Researcher: The target is a LysR family transcriptional regulator from Comamonas thiooxydans, possibly just one domain of it, and the binder is a nanobody.

Target: MSKIDRVLRSNLKLRHLQLLVALDQFRHLGRAAEFLAVTQPAVSKTLAEVERMLGMVLFERSTRGTEPTAAGVSMVRFARSVLAGFERTRDEMAAEASGARGRTTKKQVRMQKSP

Starting nanobody, numbered sequentially: QVQLQESGGGLVQAGGSLRLSCAASERISGSWVVGWFRQGPGKEREFAAAIDLFLERIYYADSVKGRFTISRDNDKNTVYLQMNSLKPDDTAVYYCAARRYSLSRSPKSPESYDYWGQGTQVTVSS

Predicted starting complex, target first:
């Protein structure tokens, strides 16, 4: 049984994937926590839970901050791909709904902010 | 509060090129989505291109795919739109827009963006 099969059988949620991407982007637990609108201890706890579910260490803490392991790099790449796929599907569904109503133009332009 | 300022518009002949810039008053980090929209004379505002810096994805409208390229300057708070092979139909006011990444909001919908620039005019003569 491959390690990828363990990922597919895990209870990973979209929120877990967002956490991994945020940790890679910020390389800092506190800044990732601010972006995710949660506390830093909550980020640390959730990361530990994800690592336990997968049986892999994904990020290591050092004097230089939080750095991804090789497994972490792979998992962040996977996380971005899954999140992007979800957004692509939503865009396709929205476009079909607009076409189903008989409209072919983009009539949903909102008023812009102005000074 | 983020302020956006477009530049680089102007008059160009068909087949020509322009590069638009969108400068932000704050750091555009990997948690932002930046889009370009355009509004031609007598037309509604339409999506042209977007870059999702959180997911590292780029989106283009079918009408500009292959001709326009969106990019970001990592050392500056600036997003670019390189426009090549311009056509008279590309004549429009081009707007830069930005928001924080959110899974629930499409980068192609102008309604999903929180901050907008004033726009820059691009005129393509035949």
């Amino acid at each position: 049984m491959s390690k990828i099969d363990r990922v597919l059988r895990s209870n990973l949620k979209l929120r877990h994937l967002q956490l991994l991407v945020a940790l890679d982007q910020f390389r800092h637990l506190g800044r990732a926590a601010e972006f995710l609108a949660v506390t830093q201890p909550a980020v640390s706890k959730t990361l530990a839970e994800v690592e336990r579910m997968l049986g892999m260490v994904l990020f290591e803490r050092s004097t230089r901050g939080t750095e991804p392991t090789a497994a972490g790099v792979s998992m962040v790449r996977f996380a971005r791909s899954v999140l992007a796929g979800f957004e692509r599907t939503r865009d396709e569904m929205a476009a079909e709904a607009s076409g189903a109503r008989g409209r072919t133009t983009k009539k949903q332009v909102r008023m812009q902010k102005s000074p | 509060q983020v302020q956006l300022q477009e530049s680089g518009g102007g008059l160009v002949q068909a087949g020509g090129s322009l590069r638009l810039s969108c400068a932000a008053s704050e750091r555009i980090s990997g948690s932002w989505v930046v889009g370009w929209f355009r509004q031609g004379p007598g037309k509604e505002r339409e999506f042209a291109a977007a870059i999702d810096l959180f997911l590292e994805r780029i989106y283009y409208a079918d009408s500009v795919k292959g001709r326009f390229t969106i990019s970001r300057d990592n050392d500056k708070n600036t997003v670019y739109l390189q426009m090549n092979s311009l056509k008279p139909d590309d004549t429009a006011v081009y707007y830069c827009a930005a928001r924080r990444y959110s899974l629930s909001r499409s980068p192609k919908s102008p309604e999903s963006y929180d901050y907008w620039g004033q726009g820059t005019q691009v005129t393509v003569s035949s």

What is the site like?

Modeller: It is mostly helical, mixing hydrophobic side chains with charged and polar ones. Every structure and binding effect here is a prediction, not an experimental finding.

Researcher: The binder's R57, in CDR2, rests on target A84, and the backbone of R105, in CDR3, hydrogen-bonds to target R90. What are R57Y and R105Q together likely to do to binding?

Modeller: Likely diminish it. The mutant has no reliable pose, and either substitution could be responsible.

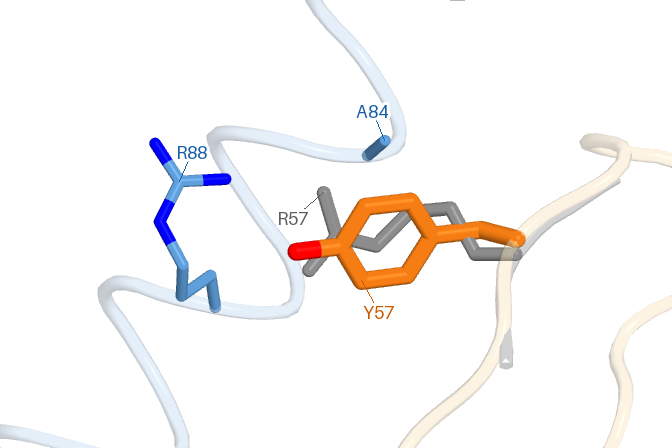
R57Y beside target A84 and R88, with the old side chain gray, the new one orange and target residues blue. Dashes in these pictures mark polar contacts in a single prediction; the text follows the consensus of the predictions, so the two can differ.

Researcher: In CDR2, F54 lies against target V21, A22, Q25 and F35, its backbone bonding to R80. CDR3's R100 grazes target F35. Do F54V and R100S help or hurt?

Modeller: They hurt predicted binding badly, leaving no convincing pose. Valine may be too small for the ring's patch, though R100S could contribute.

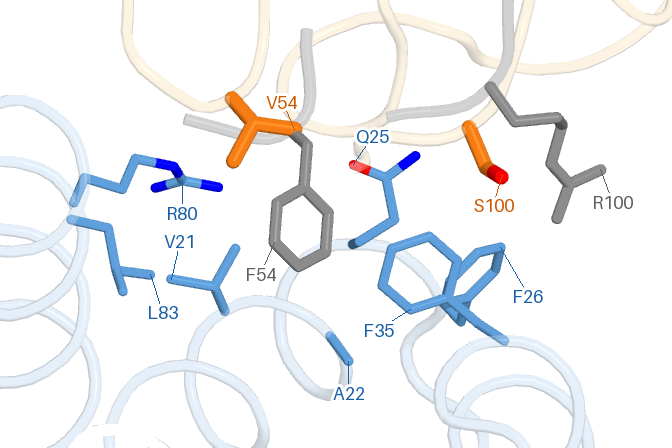
F54V and R100S with target V21, A22, Q25 and F35.

Researcher: CDR2's L55 sits on target L83, A84 and E87, while CDR3's S102 brushes E87. Is complex formation favoured or disfavoured by L55N with S102Y?

Modeller: Strongly disfavoured in the model, with no dependable pose. A polar amide probably suits L83 and A84 poorly, but the added tyrosine may also matter.

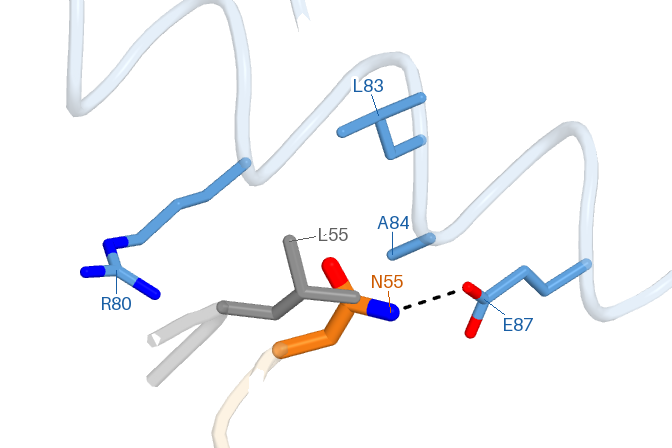
L55N with target L83, A84 and E87.

Researcher: CDR1's S31 leans on target F35, and CDR3's K108 hardly reaches target D91. Which way do S31M and K108N shift affinity?

Modeller: Downward; affinity likely drops, and the pose becomes uncertain. Methionine might crowd F35, though the two effects can't be separated.

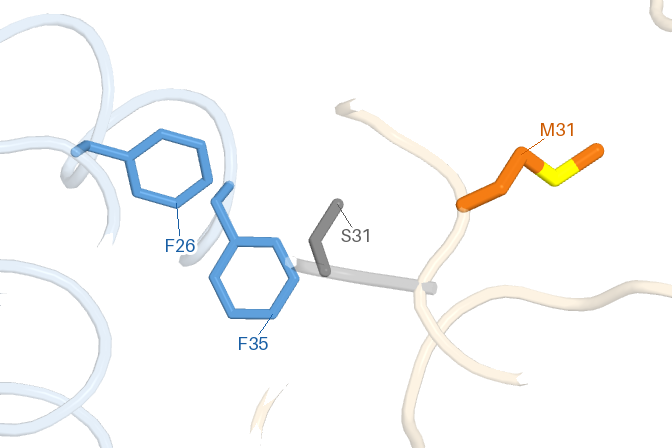
S31M near target F26 and F35, laid onto the earlier design's pose.

Researcher: F54 covers the target's V21 patch, and CDR3's S106 hydrogen-bonds to target D91. Do F54G and S106G reduce binding?

Modeller: Yes, predicted binding falls sharply, with no trustworthy pose. Both the ring and the hydroxyl are gone, and two glycines may also loosen the loops.

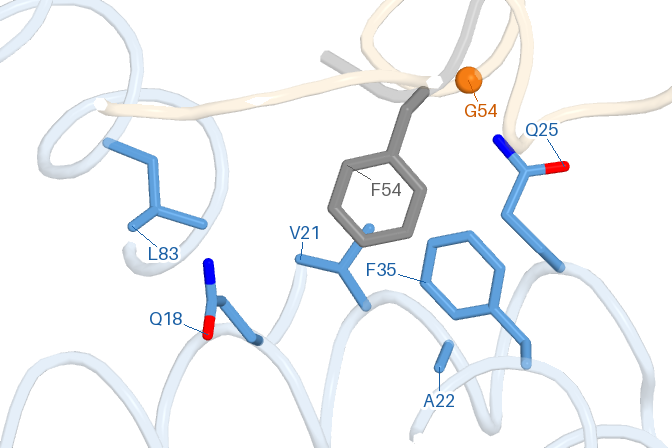
F54G near target V21, A22 and F35, laid onto the earlier design's pose.

Researcher: What is F54I alone likely to do, replacing the ring on that same patch?

Modeller: Likely diminish binding greatly, and no firm pose emerges. Hydrophobicity alone seems insufficient: branched isoleucine probably can't cover the surface as a flat ring does.

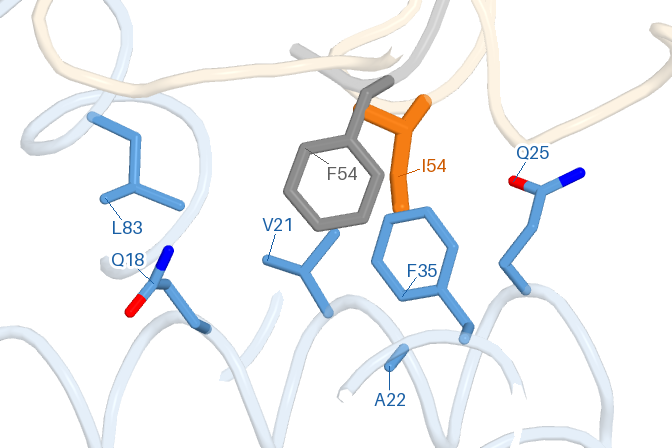
F54I with target V21, A22, Q25 and F35.

Researcher: CDR2's D52 sits near the like-charged target E87, and K108 only skims target D91. Do D52N and K108Y help or hurt?

Modeller: They help predicted binding, and this mutant becomes the working design. N52 and Y108 touch E87 and D91 only lightly. The pose shifts, and the binder's R57 gains a salt bridge to E87 while S106 loses its bond to D91. Relief of acid-to-acid repulsion is a plausible reason, though neither substitution is tested alone.

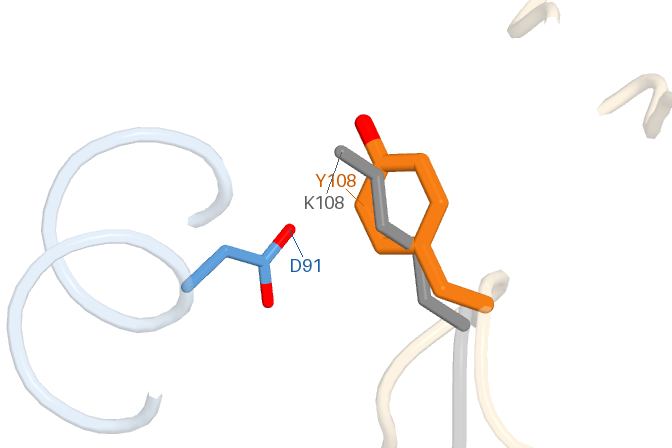
K108Y beside target D91.

Researcher: In this design F54 contacts target V21, A22 and F35, with its backbone bond to R80. Is complex formation favoured or disfavoured by F54D?

Modeller: Heavily disfavoured, the prediction says, and no credible pose remains. Burying a small, charged side chain against nonpolar residues is probably costly.

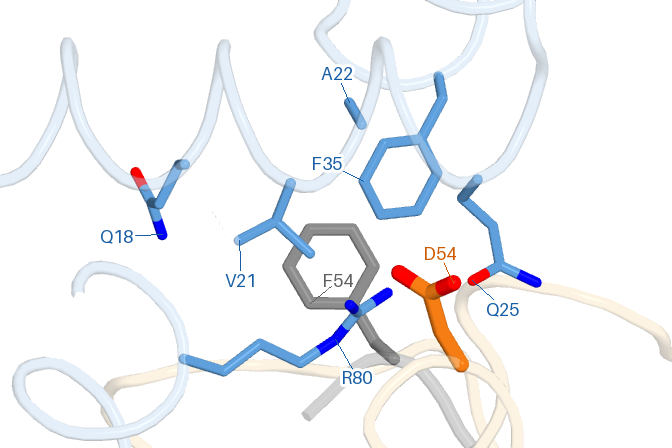
F54D near target V21, A22 and F35, laid onto the earlier design's pose.

Researcher: The binder's N52 just brushes target E87. Predict the direction in which N52T shifts affinity.

Modeller: Downward; affinity likely drops. T52 makes no lasting contact and the binder moves. Its Y59 gains a hydrogen bond to target D91, and Y101 bonds to and presses on E87. But target R80 loses F54's backbone bond, along with E56's packing and salt bridge. Those losses may outweigh the gains.

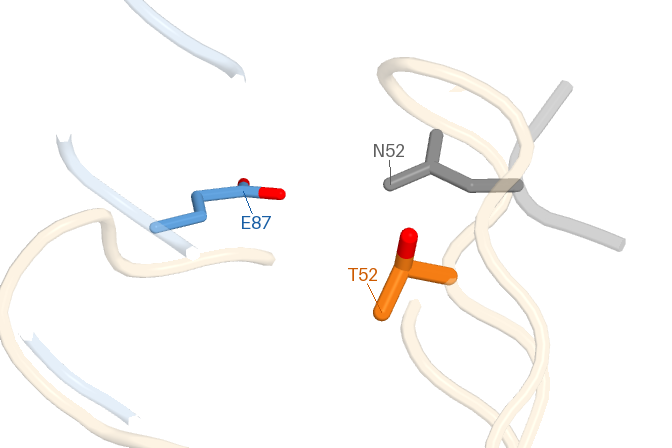
N52T beside target E87.

Researcher: R57 rests on target A84 and pairs with E87, but lies near the positive R88. CDR3's Y101 contacts target F35. Do R57S and Y101W reduce binding?

Modeller: No, they increase predicted binding, and both enter the working design. W101 spans target Q18 and F35 and hydrogen-bonds to E87, while S57 only grazes A84, E87 and R88. In the shifted pose, the binder's L55 gains packing on A84, I58's backbone bonds to R88, and Y59 lies against R88. The larger ring and the removal of repulsion near R88 could each contribute.

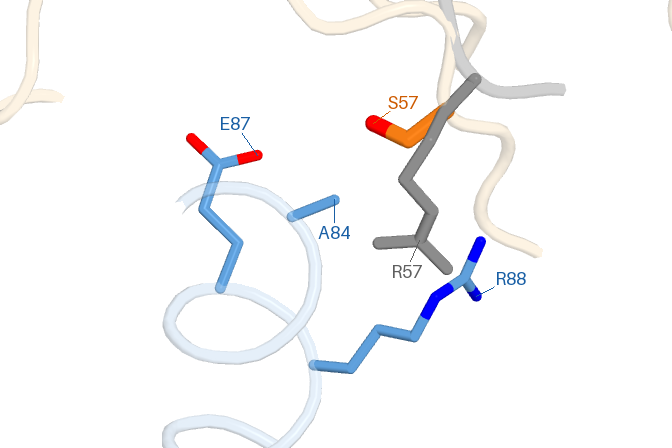
R57S with target A84, E87 and R88.

Researcher: S31 still leans on target F35, and S106 now scarcely touches target R90. What are S31A and S106V likely to do?

Modeller: Likely diminish binding greatly. A31 contacts target F26 and F35, and V106 skims R90 and D91. The pose moves: the binder's Y59 reaches target M111 and framework K65 bonds to Q112, but I58 and Y59 let go of R88. That looks like a poor trade, whichever substitution drives it.

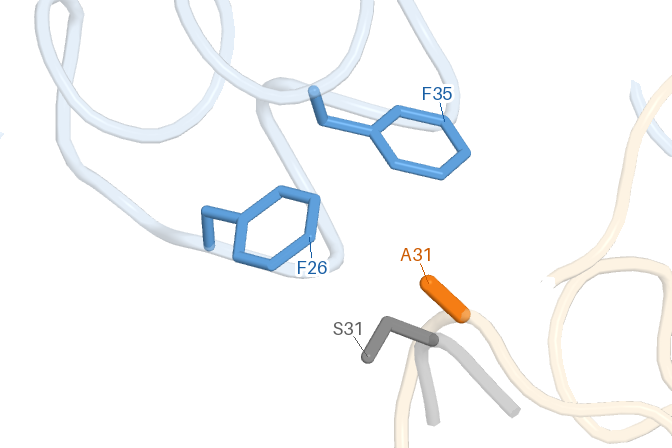
S31A with target F26 and F35.

Researcher: CDR1's G30 makes only glancing contact with target Q25. Does G30F help or hurt?

Modeller: It hurts severely in the prediction, and no pose is well supported. There may be no room for a ring, or the loop may need glycine's flexibility.

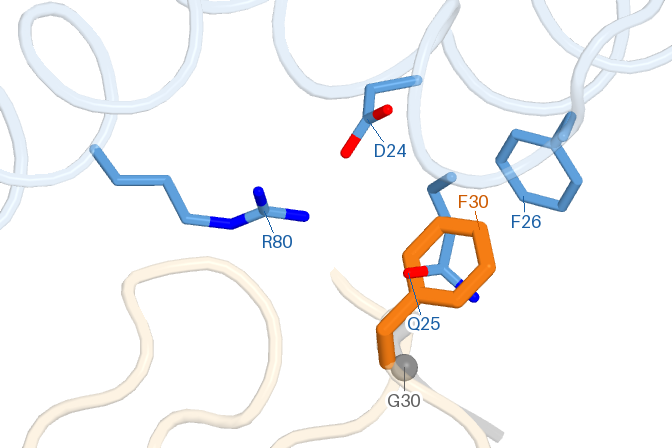
G30F near target Q25 and F26, laid onto the earlier design's pose.

Researcher: F54 fills its patch on target V21, A22, Q25 and F35. CDR2's Y59 hydrogen-bonds to target E87 and lies against E87 and R88. Is complex formation favoured or disfavoured by F54Y with Y59W?

Modeller: Strongly disfavoured in the model, without a reliable pose. An extra hydroxyl may not fit at position 54, and tryptophan removes the one at 59 that bonds to E87. Either could explain it.

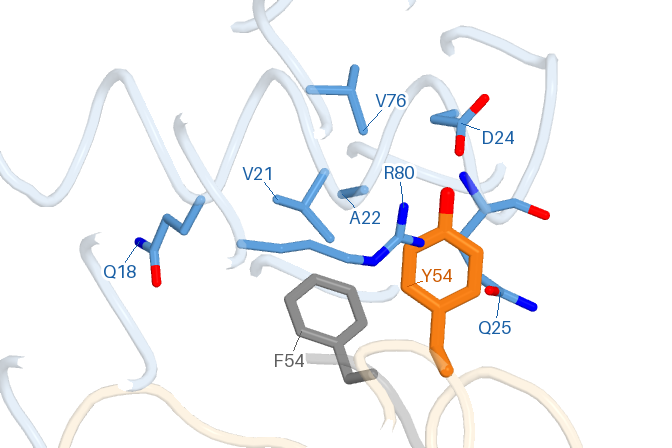
F54Y with target V21, A22, Q25 and R80.

Researcher: CDR3's L103 nestles against target L14 and F86. Which way does L103Y shift affinity?

Modeller: Downward; affinity likely drops steeply. Yet Y103 keeps both contacts, adds target Q18 and makes a backbone bond to R90 in a shifted pose. The contacts don't explain the loss.

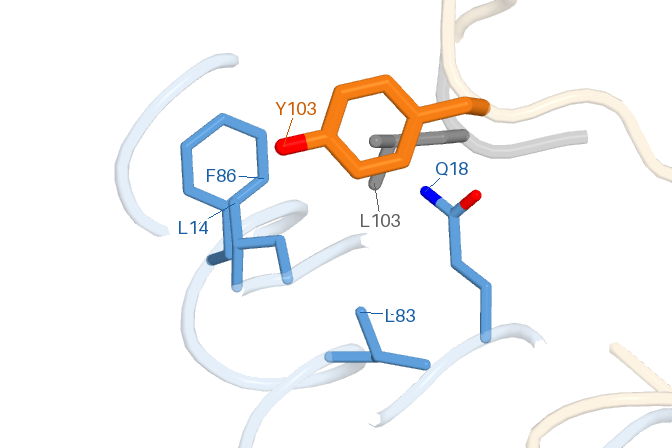
L103Y with target L14, Q18 and F86.

Researcher: L55 sits on target L83, A84 and E87, and Y59 holds E87 and R88. Do L55I and Y59W reduce binding?

Modeller: Yes, a large reduction is predicted, with no convincing pose. Isoleucine's branching may fit poorly, but Y59W appears in both this mutant and the F54Y one, and might account for both losses.

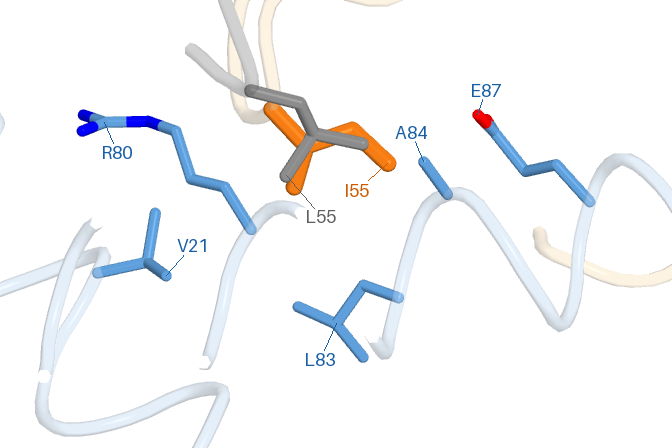
L55I with target L83, A84 and E87.

Researcher: The binder's R105 now has no stable contact with the target. What is R105G likely to do to binding?

Modeller: Likely enhance it, and it joins the working design. The pose adjusts and G105's backbone hydrogen-bonds to target R90. Arginine makes that bond in the starting design, so glycine isn't required for it, but its flexibility may help the loop recover the geometry.

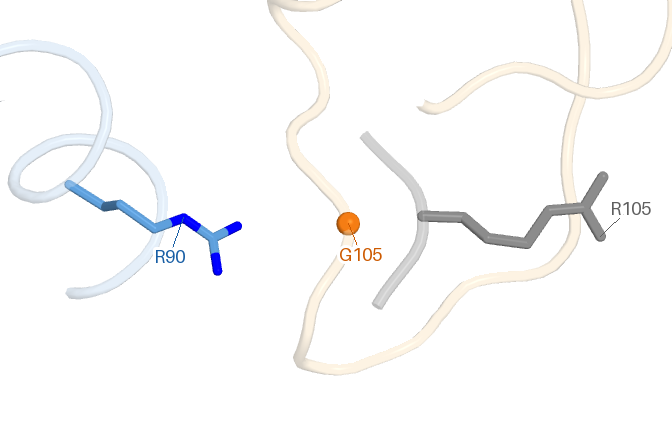
R105G beside target R90.

Researcher: Which design is best overall?

Modeller: The one carrying D52N, R57S, Y101W, R105G and K108Y. Its modelled interface is confident, and it is predicted to bind far better than the start.

Final nanobody: QVQLQESGGGLVQAGGSLRLSCAASERISGSWVVGWFRQGPGKEREFAAAINLFLESIYYADSVKGRFTISRDNDKNTVYLQMNSLKPDDTAVYYCAARRWSLSGSPYSPESYDYWGQGTQVTVSS

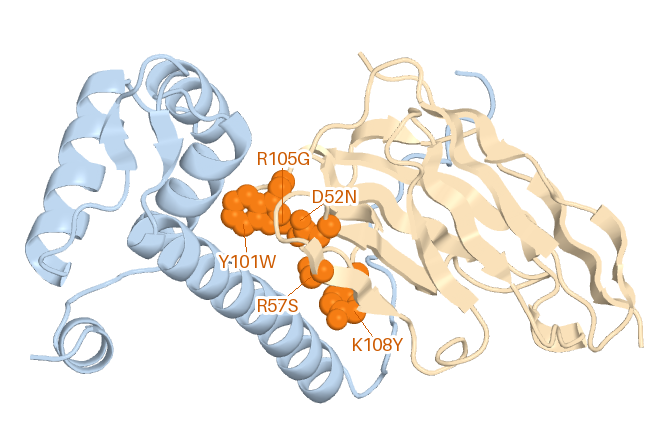
The whole final complex, target pale blue and binder pale orange, with side chains that differ from the start as orange spheres.

Researcher: So what does this target want from a binder?

Modeller: The predictions favour a hydrophobic core: phenylalanine at binder position 54 on target V21, A22 and F35, leucine at 55 on L83 and A84, and leucine at 103 on L14 and F86. In the best design, the binder's N52, Y59 and W101 surround target E87 with neutral hydrogen bonds, W101 also covers Q18 and F35, and Y108 rests on D91. Binder backbone engages the target's arginines: 54 with R80, 58 with R88, and 103 and 105 with R90.

The predictions also favour glycine at 30 and 105. They argue against smaller, branched or charged replacements for F54, threonine at 52 and tyrosine at 103. More tentatively, because the evidence comes from paired substitutions, they favour keeping S31, L55 and Y59, and avoiding an acid beside target E87 or a positive charge beside target R88.